A minibinder against a Cytophagales PIN domain nuclease

The target was the PIN domain nuclease of a toxin-antitoxin system from Cytophagales.

Target sequence: MKGYLLDAHIFLNAYSKPEKISRKITRIIMGSSPKYISAISLIEIAQLFETKPKEIKATAPLSTFIDQALSDLQVQVLAITTDHAQRFYEIQLVEEHRDPFDRIIIAQAASTGFTVLSDDRKFAHYPISLLSNRD

The starting binder, a helical protein of 69 residues: EEEEEKEEMDEIVGNFLQYFAEVARSIPNLTPTQKALLAKIQALIDAGADGYAEAKRLARQLFQSIKAQ

A model of the two together, with the target as the first chain:
């Protein structure tokens, strides 16, 4: 296991609502293993700041929150590469998968071998490593 | 504005650090050195935002010393 890929909700909660994060995931986030968030998840976070600000303890400005969270959680942004785009193209989505960002996250996890940190059960349908707050 | 934004961010950081300390206290069989480090981290949190940078540094040290599960 080379590293971890946090989804947007795990990233936000780890910083602004840490009580929602399991002890196991908290130890991973505070530990020395490499941790990433997809560049596409930053777009999802911006949408959450706009549409559900109270649910996520949104603060303004958005960029200040993200920069400080990346630093304090020791999370790096994972850019979208040409390999990720190829895997995105190749991925066969199961049933009616409606989250527009999940396909990129799946492609990046498949390319890197990183374990996805997410409570979204839909990731379990793909050949990627997944860890949730329930585990 | 800038002062309000800093206060909001300090509150988030403080809550984050307090939860970290709570998780660390729940870990069984901490060594005396680890317990002393945790106590220092808690004191820095209690002292307010000026202590948060050092508290973060010590928190990383503490978790690096704790065995993985």
């Amino acid at each position: 296991m080379k590293g971890y890929l946090l989804d947007a909700h795990i990233f936000l909660n780890a910083y602004s609502k840490p009580e929602k994060i399991s002890r196991k995931i908290t130890r991973i986030i505070m530990g020395s293993s490499p941790k990433y968030i997809s560049a596409i998840s930053l777009i999802e976070i911006a949408q959450l700041f706009e549409t559900k600000p109270k649910e996520i303890k949104a603060t303004a400005p958005l960029s200040t929150f993200i920069d400080q969270a990346l630093s304090d959680l020791q999370v790096q942004v994972l850019a979208i590469t040409t390999d990720h785009a190829q895997r995105f193209y190749e991925i066969q989505l199961v049933e009616e998968h409606r989250d527009p960002f999940d396909r990129i996250i799946i492609a990046q996890a498949a390319s890197t071998g990183f374990t996805v940190l997410s409570d979204d059960r839909k990731f379990a349908h793909y050949p990627i490593s997944l860890l949730s707050n329930r585990d | 504005e800038e002062e309000e934004e800093k206060e909001e961010m300090d509150e988030i950081v403080g809550n984050f650090l307090q939860y970290f300390a709570e998780v660390a206290r729940s870990i069984p069989n901490l060594t005396p050195t680890q317990k002393a480090l945790l106590a220092k981290i808690q004191a820095l949190i209690d002292a307010g935002a000026d202590g948060y940078a050092e508290a973060k540094r010590l928190a990383r040290q503490l978790f690096q010393s704790i065995k993985a599960q």

The site was a helical surface of the target bordered by loops, with hydrophobic side chains such as Tyr15, Met30 and Phe65 alongside charged ones such as Arg23, Arg27 and Asp72. The binder met it mainly with helices 1 and 3. None of these binders was made or assayed, so all structures and binding effects are computed predictions. Each mutant was built from, and compared with, the best design so far, called the parent.

1. In silico, Ile12 to Arg in binder helix 1 lowered affinity sharply. The isoleucine had rested against target Tyr15, whereas the mutant could not be placed reliably on the target. A long, charged side chain was probably a poor match for that aromatic surface. The starting design remained the parent.

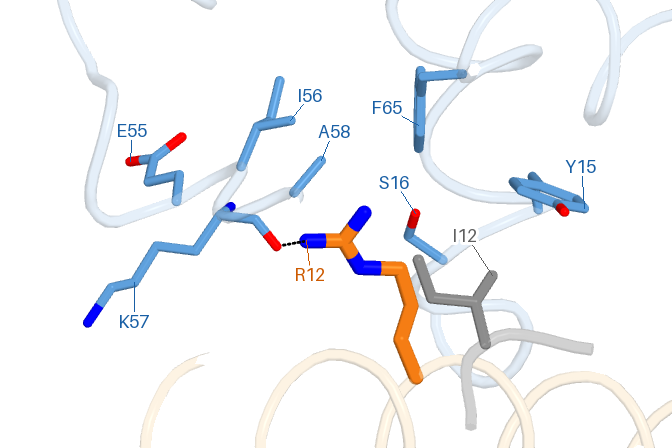
Binder Ile12 to Arg, with the old side chain in gray, the new one in orange and target residues, including Tyr15, Ser16 and Phe65, in blue. Dashes in these pictures mark polar contacts in a single prediction; a bond that most other predictions lack is treated as absent in the text.

2. As a result of Tyr19 to Met, also in helix 1, predicted affinity fell steeply. The tyrosine had lain against target Pro18, Glu19 and Thr26 and hydrogen-bonded to the backbone of Ile21. The mutant found no convincing binding mode and was dropped. Methionine has neither ring nor hydroxyl, and this particular parent may have been unable to spare their contacts.

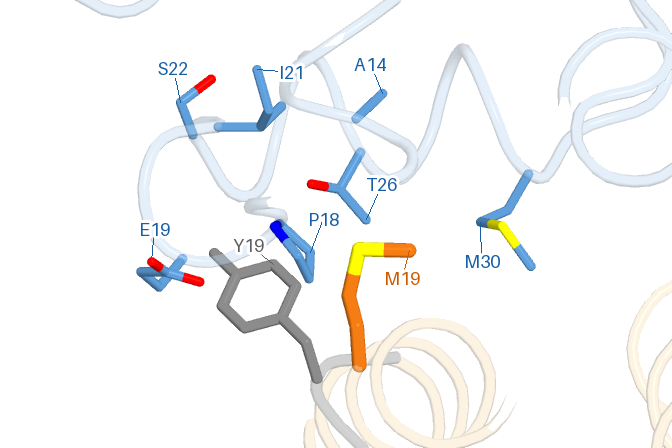
Binder Tyr19 to Met, beside target Pro18, Glu19, Ile21 and Thr26.

3. The predicted effect of Arg60 to Met, in helix 3, on binding was negative. Both side chains leaned on target Gln74, so the contacts did not explain the loss. The charged, hydrogen-bonding tip of arginine may have suited this polar edge better than a thioether, and Arg60 was kept.

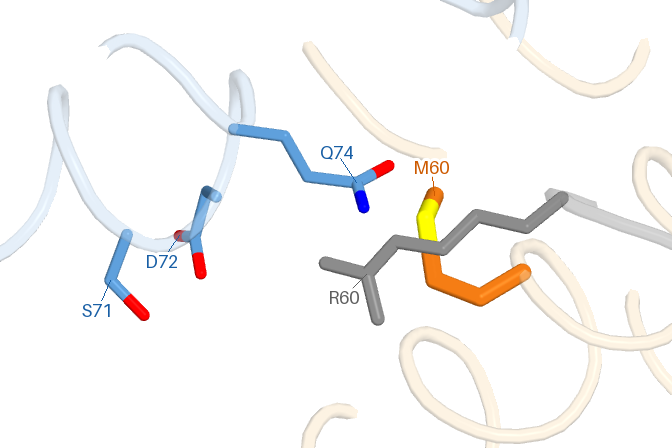
Binder Arg60 to Met, beside target Ser71, Asp72 and Gln74.

4. When Glu1 to Ser was introduced at the parent's N-terminus, modelled binding improved. Neither residue made lasting contact with the target, so any benefit was presumably indirect. Serine can cap the start of a helix, and it also removed one charge from a run of glutamates. This mutant became the parent.

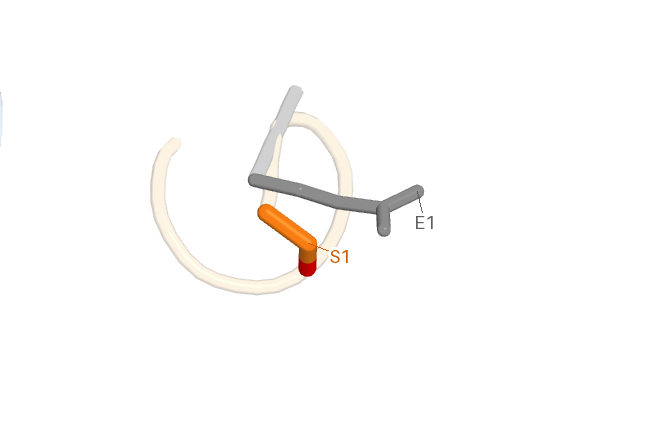
Binder Glu1 to Ser, with no target residue near enough to be drawn.

5. For the Phe16 to Met mutant, in helix 1, the computed strength of binding grew greatly. Phenylalanine had touched target Tyr15, Met30 and Leu73, while methionine kept only Tyr15. However, binder Phe20 now reached target Thr26, and binder Arg60 gained hydrogen bonds to the backbone of target Ile29 and Met30. The slimmer, flexible side chain probably let both helices settle more favorably. Met16 was carried forward.

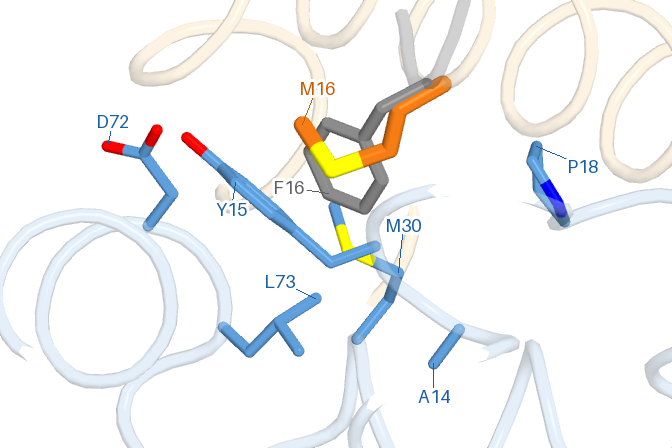
Binder Phe16 to Met, beside target Tyr15, Met30 and Leu73.

6. In silico, Phe20 to Gln, one turn further along helix 1, cut affinity severely. The ring had covered target Thr26 and Met30, and the mutant had no dependable placement. Lost hydrophobic contact, with nothing in this design to offset it, was a possible cause. The parent kept Phe20.

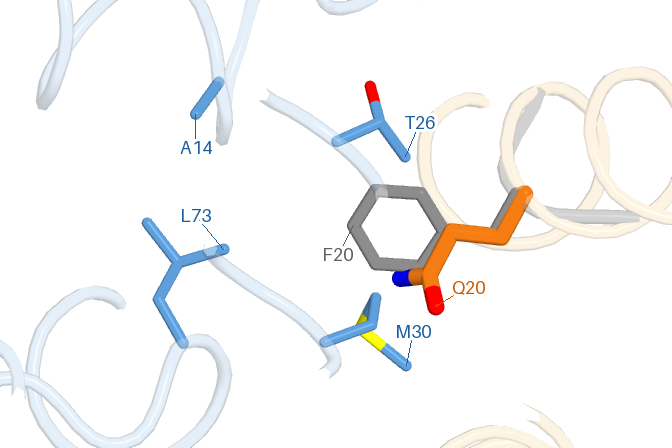
Binder Phe20 to Gln, laid onto the parent's pose, beside target Thr26, Met30 and Leu73.

7. After Ile27 to Asp, in the loop following helix 1, predicted affinity held about level. Isoleucine had packed against target Arg27, which the aspartate only grazed despite its opposite charge. Binder Val23 and Ser26 engaged that arginine instead, by packing and by a hydrogen bond respectively, perhaps balancing the loss. The replacement was not adopted.

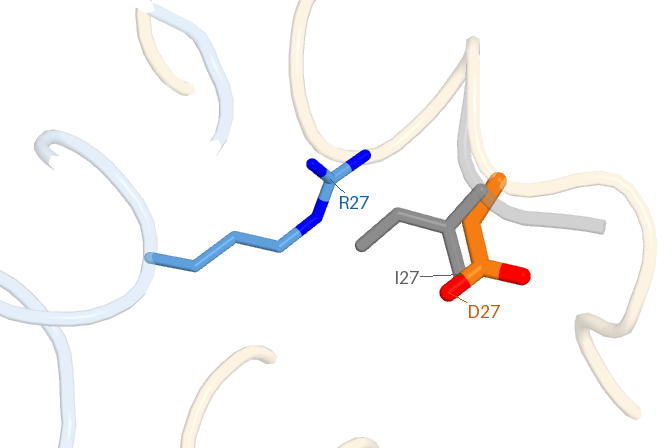
Binder Ile27 to Asp, beside target Arg27.

8. The combined effect of Phe20 to Gln, Ile41 to Val and Lys67 to Glu on predicted binding was positive. Gln20 retained contact with target Met30 but gave up Thr26, and position 41, in helix 2, had no steady target contact before or after. In helix 3, where Lys67 had lacked a stable partner, Glu67 lay against target Gly31 and hydrogen-bonded to both the backbone and side chain of Ser32. Binder Glu8 also gained a bond to the backbone of target Ala58. These bonds may explain why Gln20 was now tolerated, although no single replacement could be credited. All three passed into the new parent.

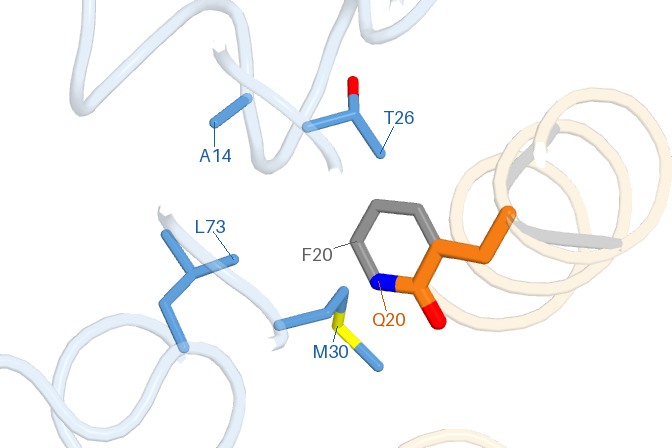
Binder Phe20 to Gln, beside target Ala14, Thr26, Met30 and Leu73.

9. When Glu5 to Arg, Ile12 to Met and Ser26 to Asn were introduced into helix 1, modelled binding held steady. Arg5 exchanged packing against target Thr59 and Ala60 for a hydrogen bond to the Ala60 backbone. Met12 kept target Tyr15 and Ser16 and added Phe65, while Asn26 met target Arg23 more fully than serine had. Against this, binder Glu8 lost its packing with target Ala58 and its bonds to the Ala58 and Thr59 backbone. Gains and losses apparently cancelled, and the parent stood.

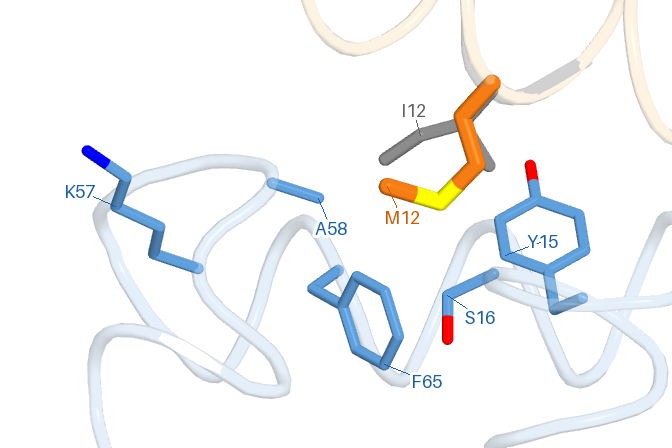
Binder Ile12 to Met, beside target Tyr15, Ser16 and Phe65.

10. For the Glu8 to Tyr mutant, in helix 1, the predicted strength of binding persisted. The glutamate's hydrogen bonds to target Ala58 and Thr59 gave way to tyrosine packing against Thr59 and Ala60. Binder Ile12 gained target Phe65, while binder Met9 and Val13 lost target Ala60 and Tyr15, respectively. This target loop seemed to accept packing in place of polar bonds, but without advantage, so Glu8 stayed.

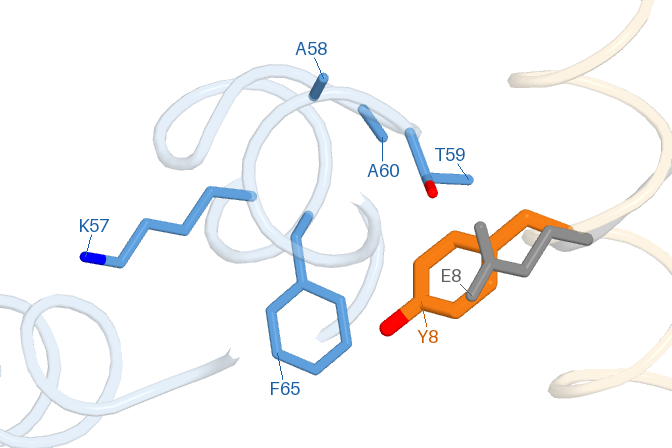
Binder Glu8 to Tyr, beside target Ala58, Thr59 and Ala60.

11. In silico, Glu5 to Arg, Val23 to Ile and Ser26 to Gln, all in helix 1, left affinity essentially unaltered. Each position kept its target partners: Thr59 and Ala60 for residue 5, Arg23 and Thr26 for residue 23, and a glancing touch of Arg23 for residue 26. A new salt bridge between binder Glu11 and target Lys57 brought no evident net gain, and the parent was retained.

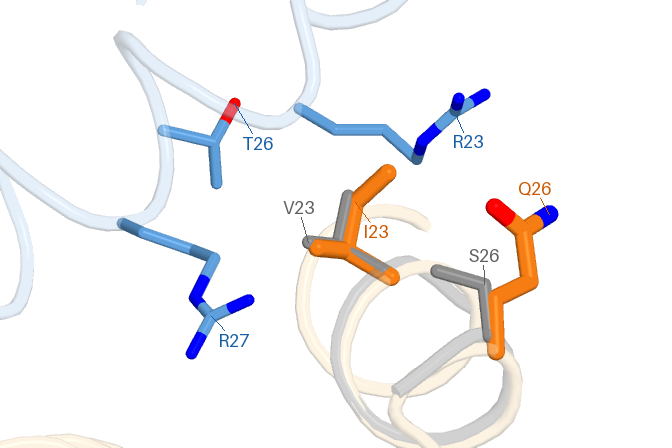
Binder Val23 to Ile and Ser26 to Gln, beside target Arg23, Thr26 and Arg27.

12. Following Gln20 to Asn, computed affinity stayed about the same. Although one methylene shorter, asparagine still reached from helix 1 to target Met30, suggesting that the exact length of the amide side chain mattered little. The parent kept Gln20.

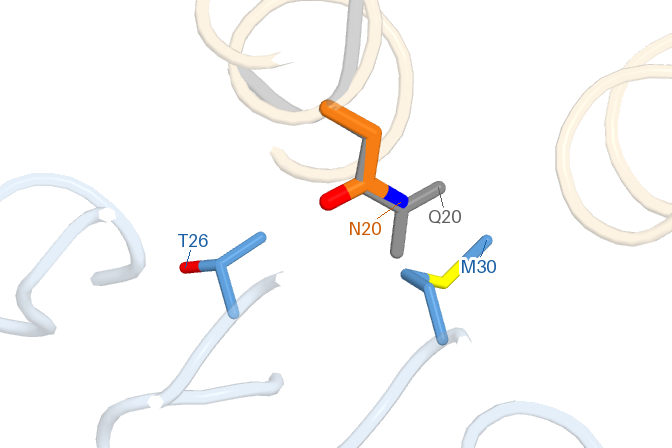
Binder Gln20 to Asn, beside target Thr26 and Met30.

13. The effect of Gln64 to Ala, in helix 3, on modelled binding was neutral. Glutamine had lain against target Gly31 and Ser32 and bonded to the Gly31 backbone, and alanine lost all of this. Meanwhile, binder Met16 reached target Asp72, and binder Arg60 traded its bond to target Gln74 for one to the Leu73 backbone. Gln64 thus appeared dispensable, perhaps because binder Glu67 held the same loop, but it stayed in the parent.

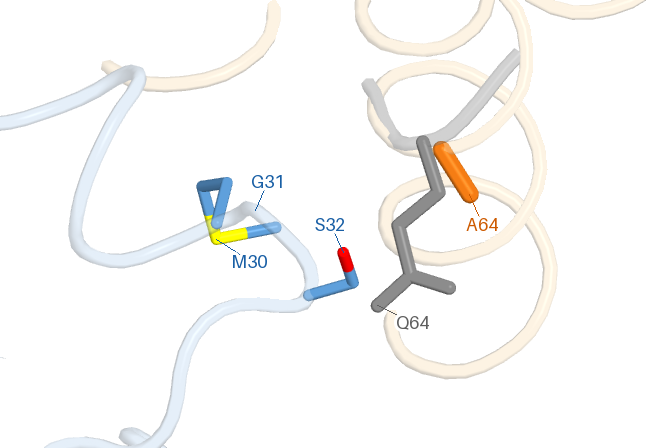
Binder Gln64 to Ala, beside target Met30, Gly31 and Ser32.

14. When Met9 to Val, Asn15 to Phe and Val23 to Glu were introduced into helix 1, predicted binding declined sharply. Met9 had spanned target Tyr15, Ala60, Phe65 and Gln68, but the shorter valine reached only Gln68. Phe15, like the asparagine, merely brushed target Pro18, adding a faint touch of Lys57. Glu23 formed a salt bridge with target Arg23 but lost Thr26, as did binder Tyr19. Binder Glu8 lost its bond to target Ala58, and new contacts from binder Glu5 to target Pro61 and binder Ser26 to target Arg23 did not compensate. Poorer hydrophobic packing was a likely cause, though the blame could not be apportioned. The mutant was discarded.

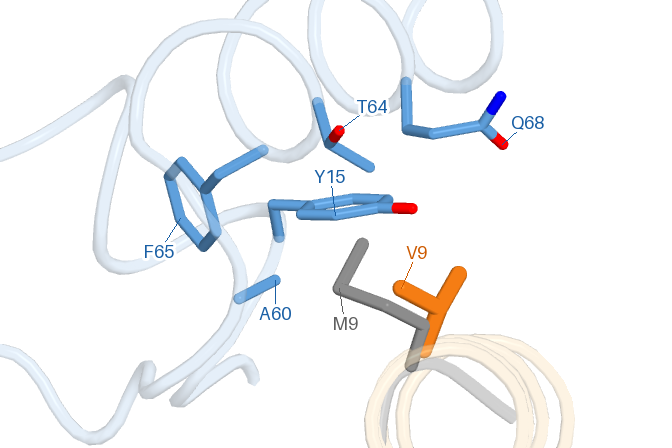
Binder Met9 to Val, beside target Tyr15, Ala60, Phe65 and Gln68.

15. For the Ile27 to Met mutant, the expected strength of binding was maintained. Methionine lay against target Arg27 as isoleucine had, so branching seemed unimportant at this binder loop position. The parent was unchanged.

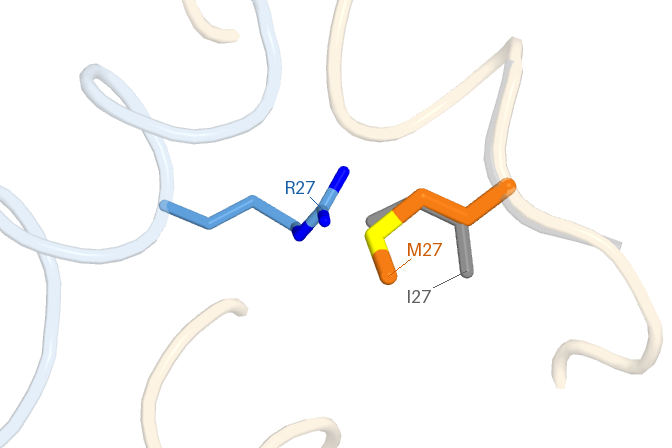
Binder Ile27 to Met, beside target Arg27.

16. In silico, Tyr19 to Met, now made in the current parent, did not appreciably alter affinity. Methionine kept target Pro18 and Glu19 but lost Thr26 and the bond to the Ile21 backbone. The same replacement had been very damaging in the starting design, so the contacts acquired since then had probably made the interface less dependent on this tyrosine. Tyr19 was nonetheless retained.

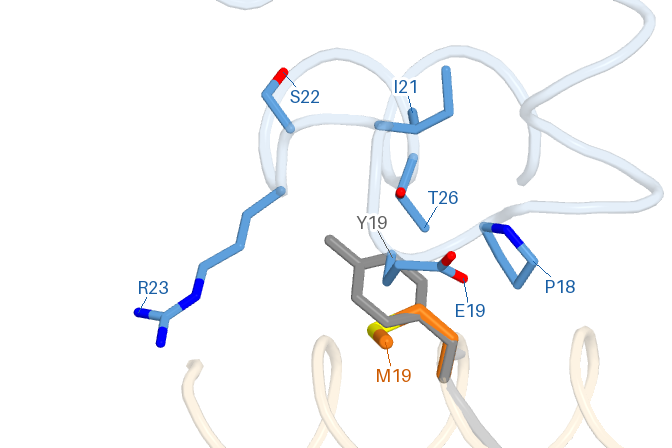
Binder Tyr19 to Met, beside target Pro18, Glu19, Ile21 and Thr26.

17. With Glu67 to Pro, near the end of helix 3, predicted affinity held. The contact with target Gly31 and the bonds to Ser32 disappeared, leaving proline just skimming target Arg27. Binder Arg60 again switched a bond from target Gln74 to the Leu73 backbone. The Ser32 bonds therefore seemed inessential, even with Gln20 present, and a proline so near the terminus probably had little helix to disrupt. Glu67 stayed.

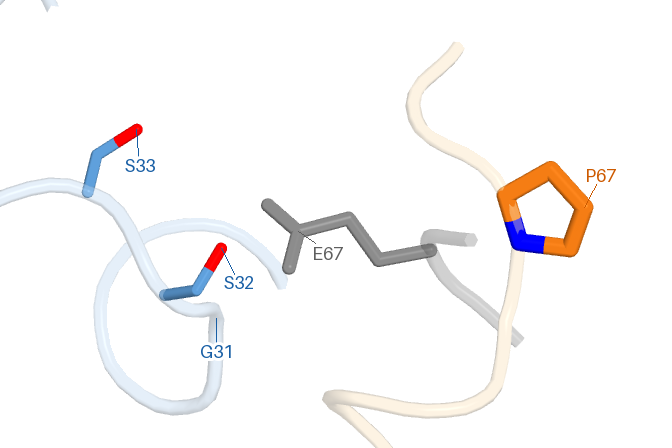
Binder Glu67 to Pro, beside target Gly31, Ser32 and Ser33.

18. The joint effect of Glu8 to Lys, Ala59 to Val and Gln64 to Ile on computed binding was neutral. Lys8 still touched target Thr59 but made none of the glutamate's hydrogen bonds. In helix 3, Val59 hardly reached target Met30, just like the alanine, and Ile64 lost the bond to target Gly31, lying only loosely by Met30, Gly31 and Ser32. Binder Arg60 added a bond to the target Leu73 backbone. The peripheral hydrogen bonds again looked expendable, and the parent stood.

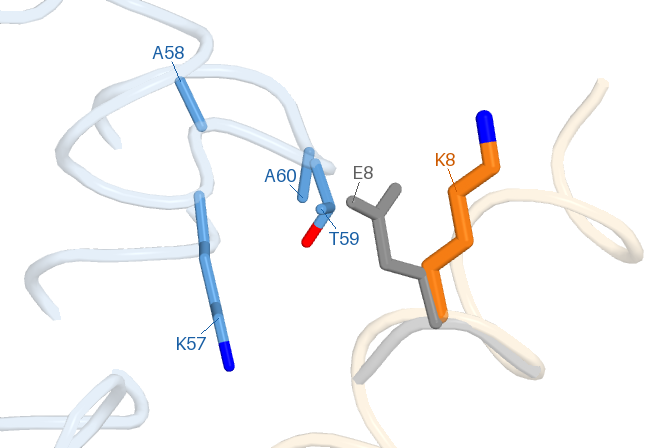
Binder Glu8 to Lys, beside target Lys57, Ala58, Thr59 and Ala60.

19. When Ile27 to Tyr was introduced into the parent's loop, modelled binding remained steady. The ring made only slight contact with target Arg27, where isoleucine had packed, suggesting that this contact contributed little. The replacement was not kept.

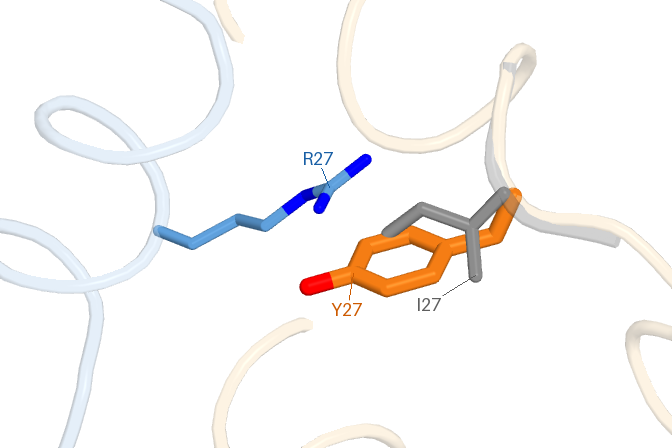
Binder Ile27 to Tyr, beside target Arg27.

The best design overall was mutant 8, predicted to bind far better than the start, with a confidently modelled interface. It carried Glu1 to Ser, Phe16 to Met, Phe20 to Gln, Ile41 to Val and Lys67 to Glu.

Final sequence: SEEEEKEEMDEIVGNMLQYQAEVARSIPNLTPTQKALLAKVQALIDAGADGYAEAKRLARQLFQSIEAQ

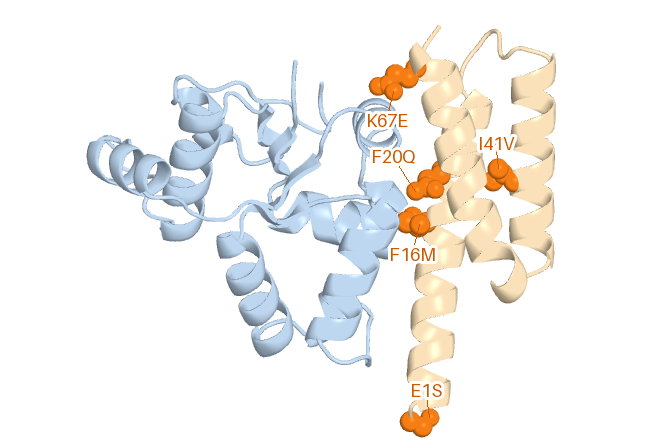
The final complex, with the target in pale blue, the binder in pale orange and side chains that differ from the start as orange spheres.

The predictions favored a binder that laid aliphatic side chains from helix 1 around target Tyr15: a long methionine at 9, isoleucine or methionine at 12, and methionine rather than phenylalanine at 16. Further along, valine or isoleucine at 23 suited target Arg23 and Thr26. Tyrosine was the safer choice at 19, and an amide at 20 was accepted only alongside other replacements. On helix 3, the predictions favored arginine at 60, which bonded to the target backbone at Ile29, Met30 and Asp72. Binder Lys56 paired with target Asp72 and binder Phe63 covered target Arg27 and Met30, though neither was varied. Binder positions 5, 8, 26, 27, 64 and 67 were permissive. The choices to avoid, by these predictions, were arginine at 12, methionine at 60, the combination of Val9, Phe15 and Glu23, and removal of the rings at 19 or 20 from an interface with little support elsewhere.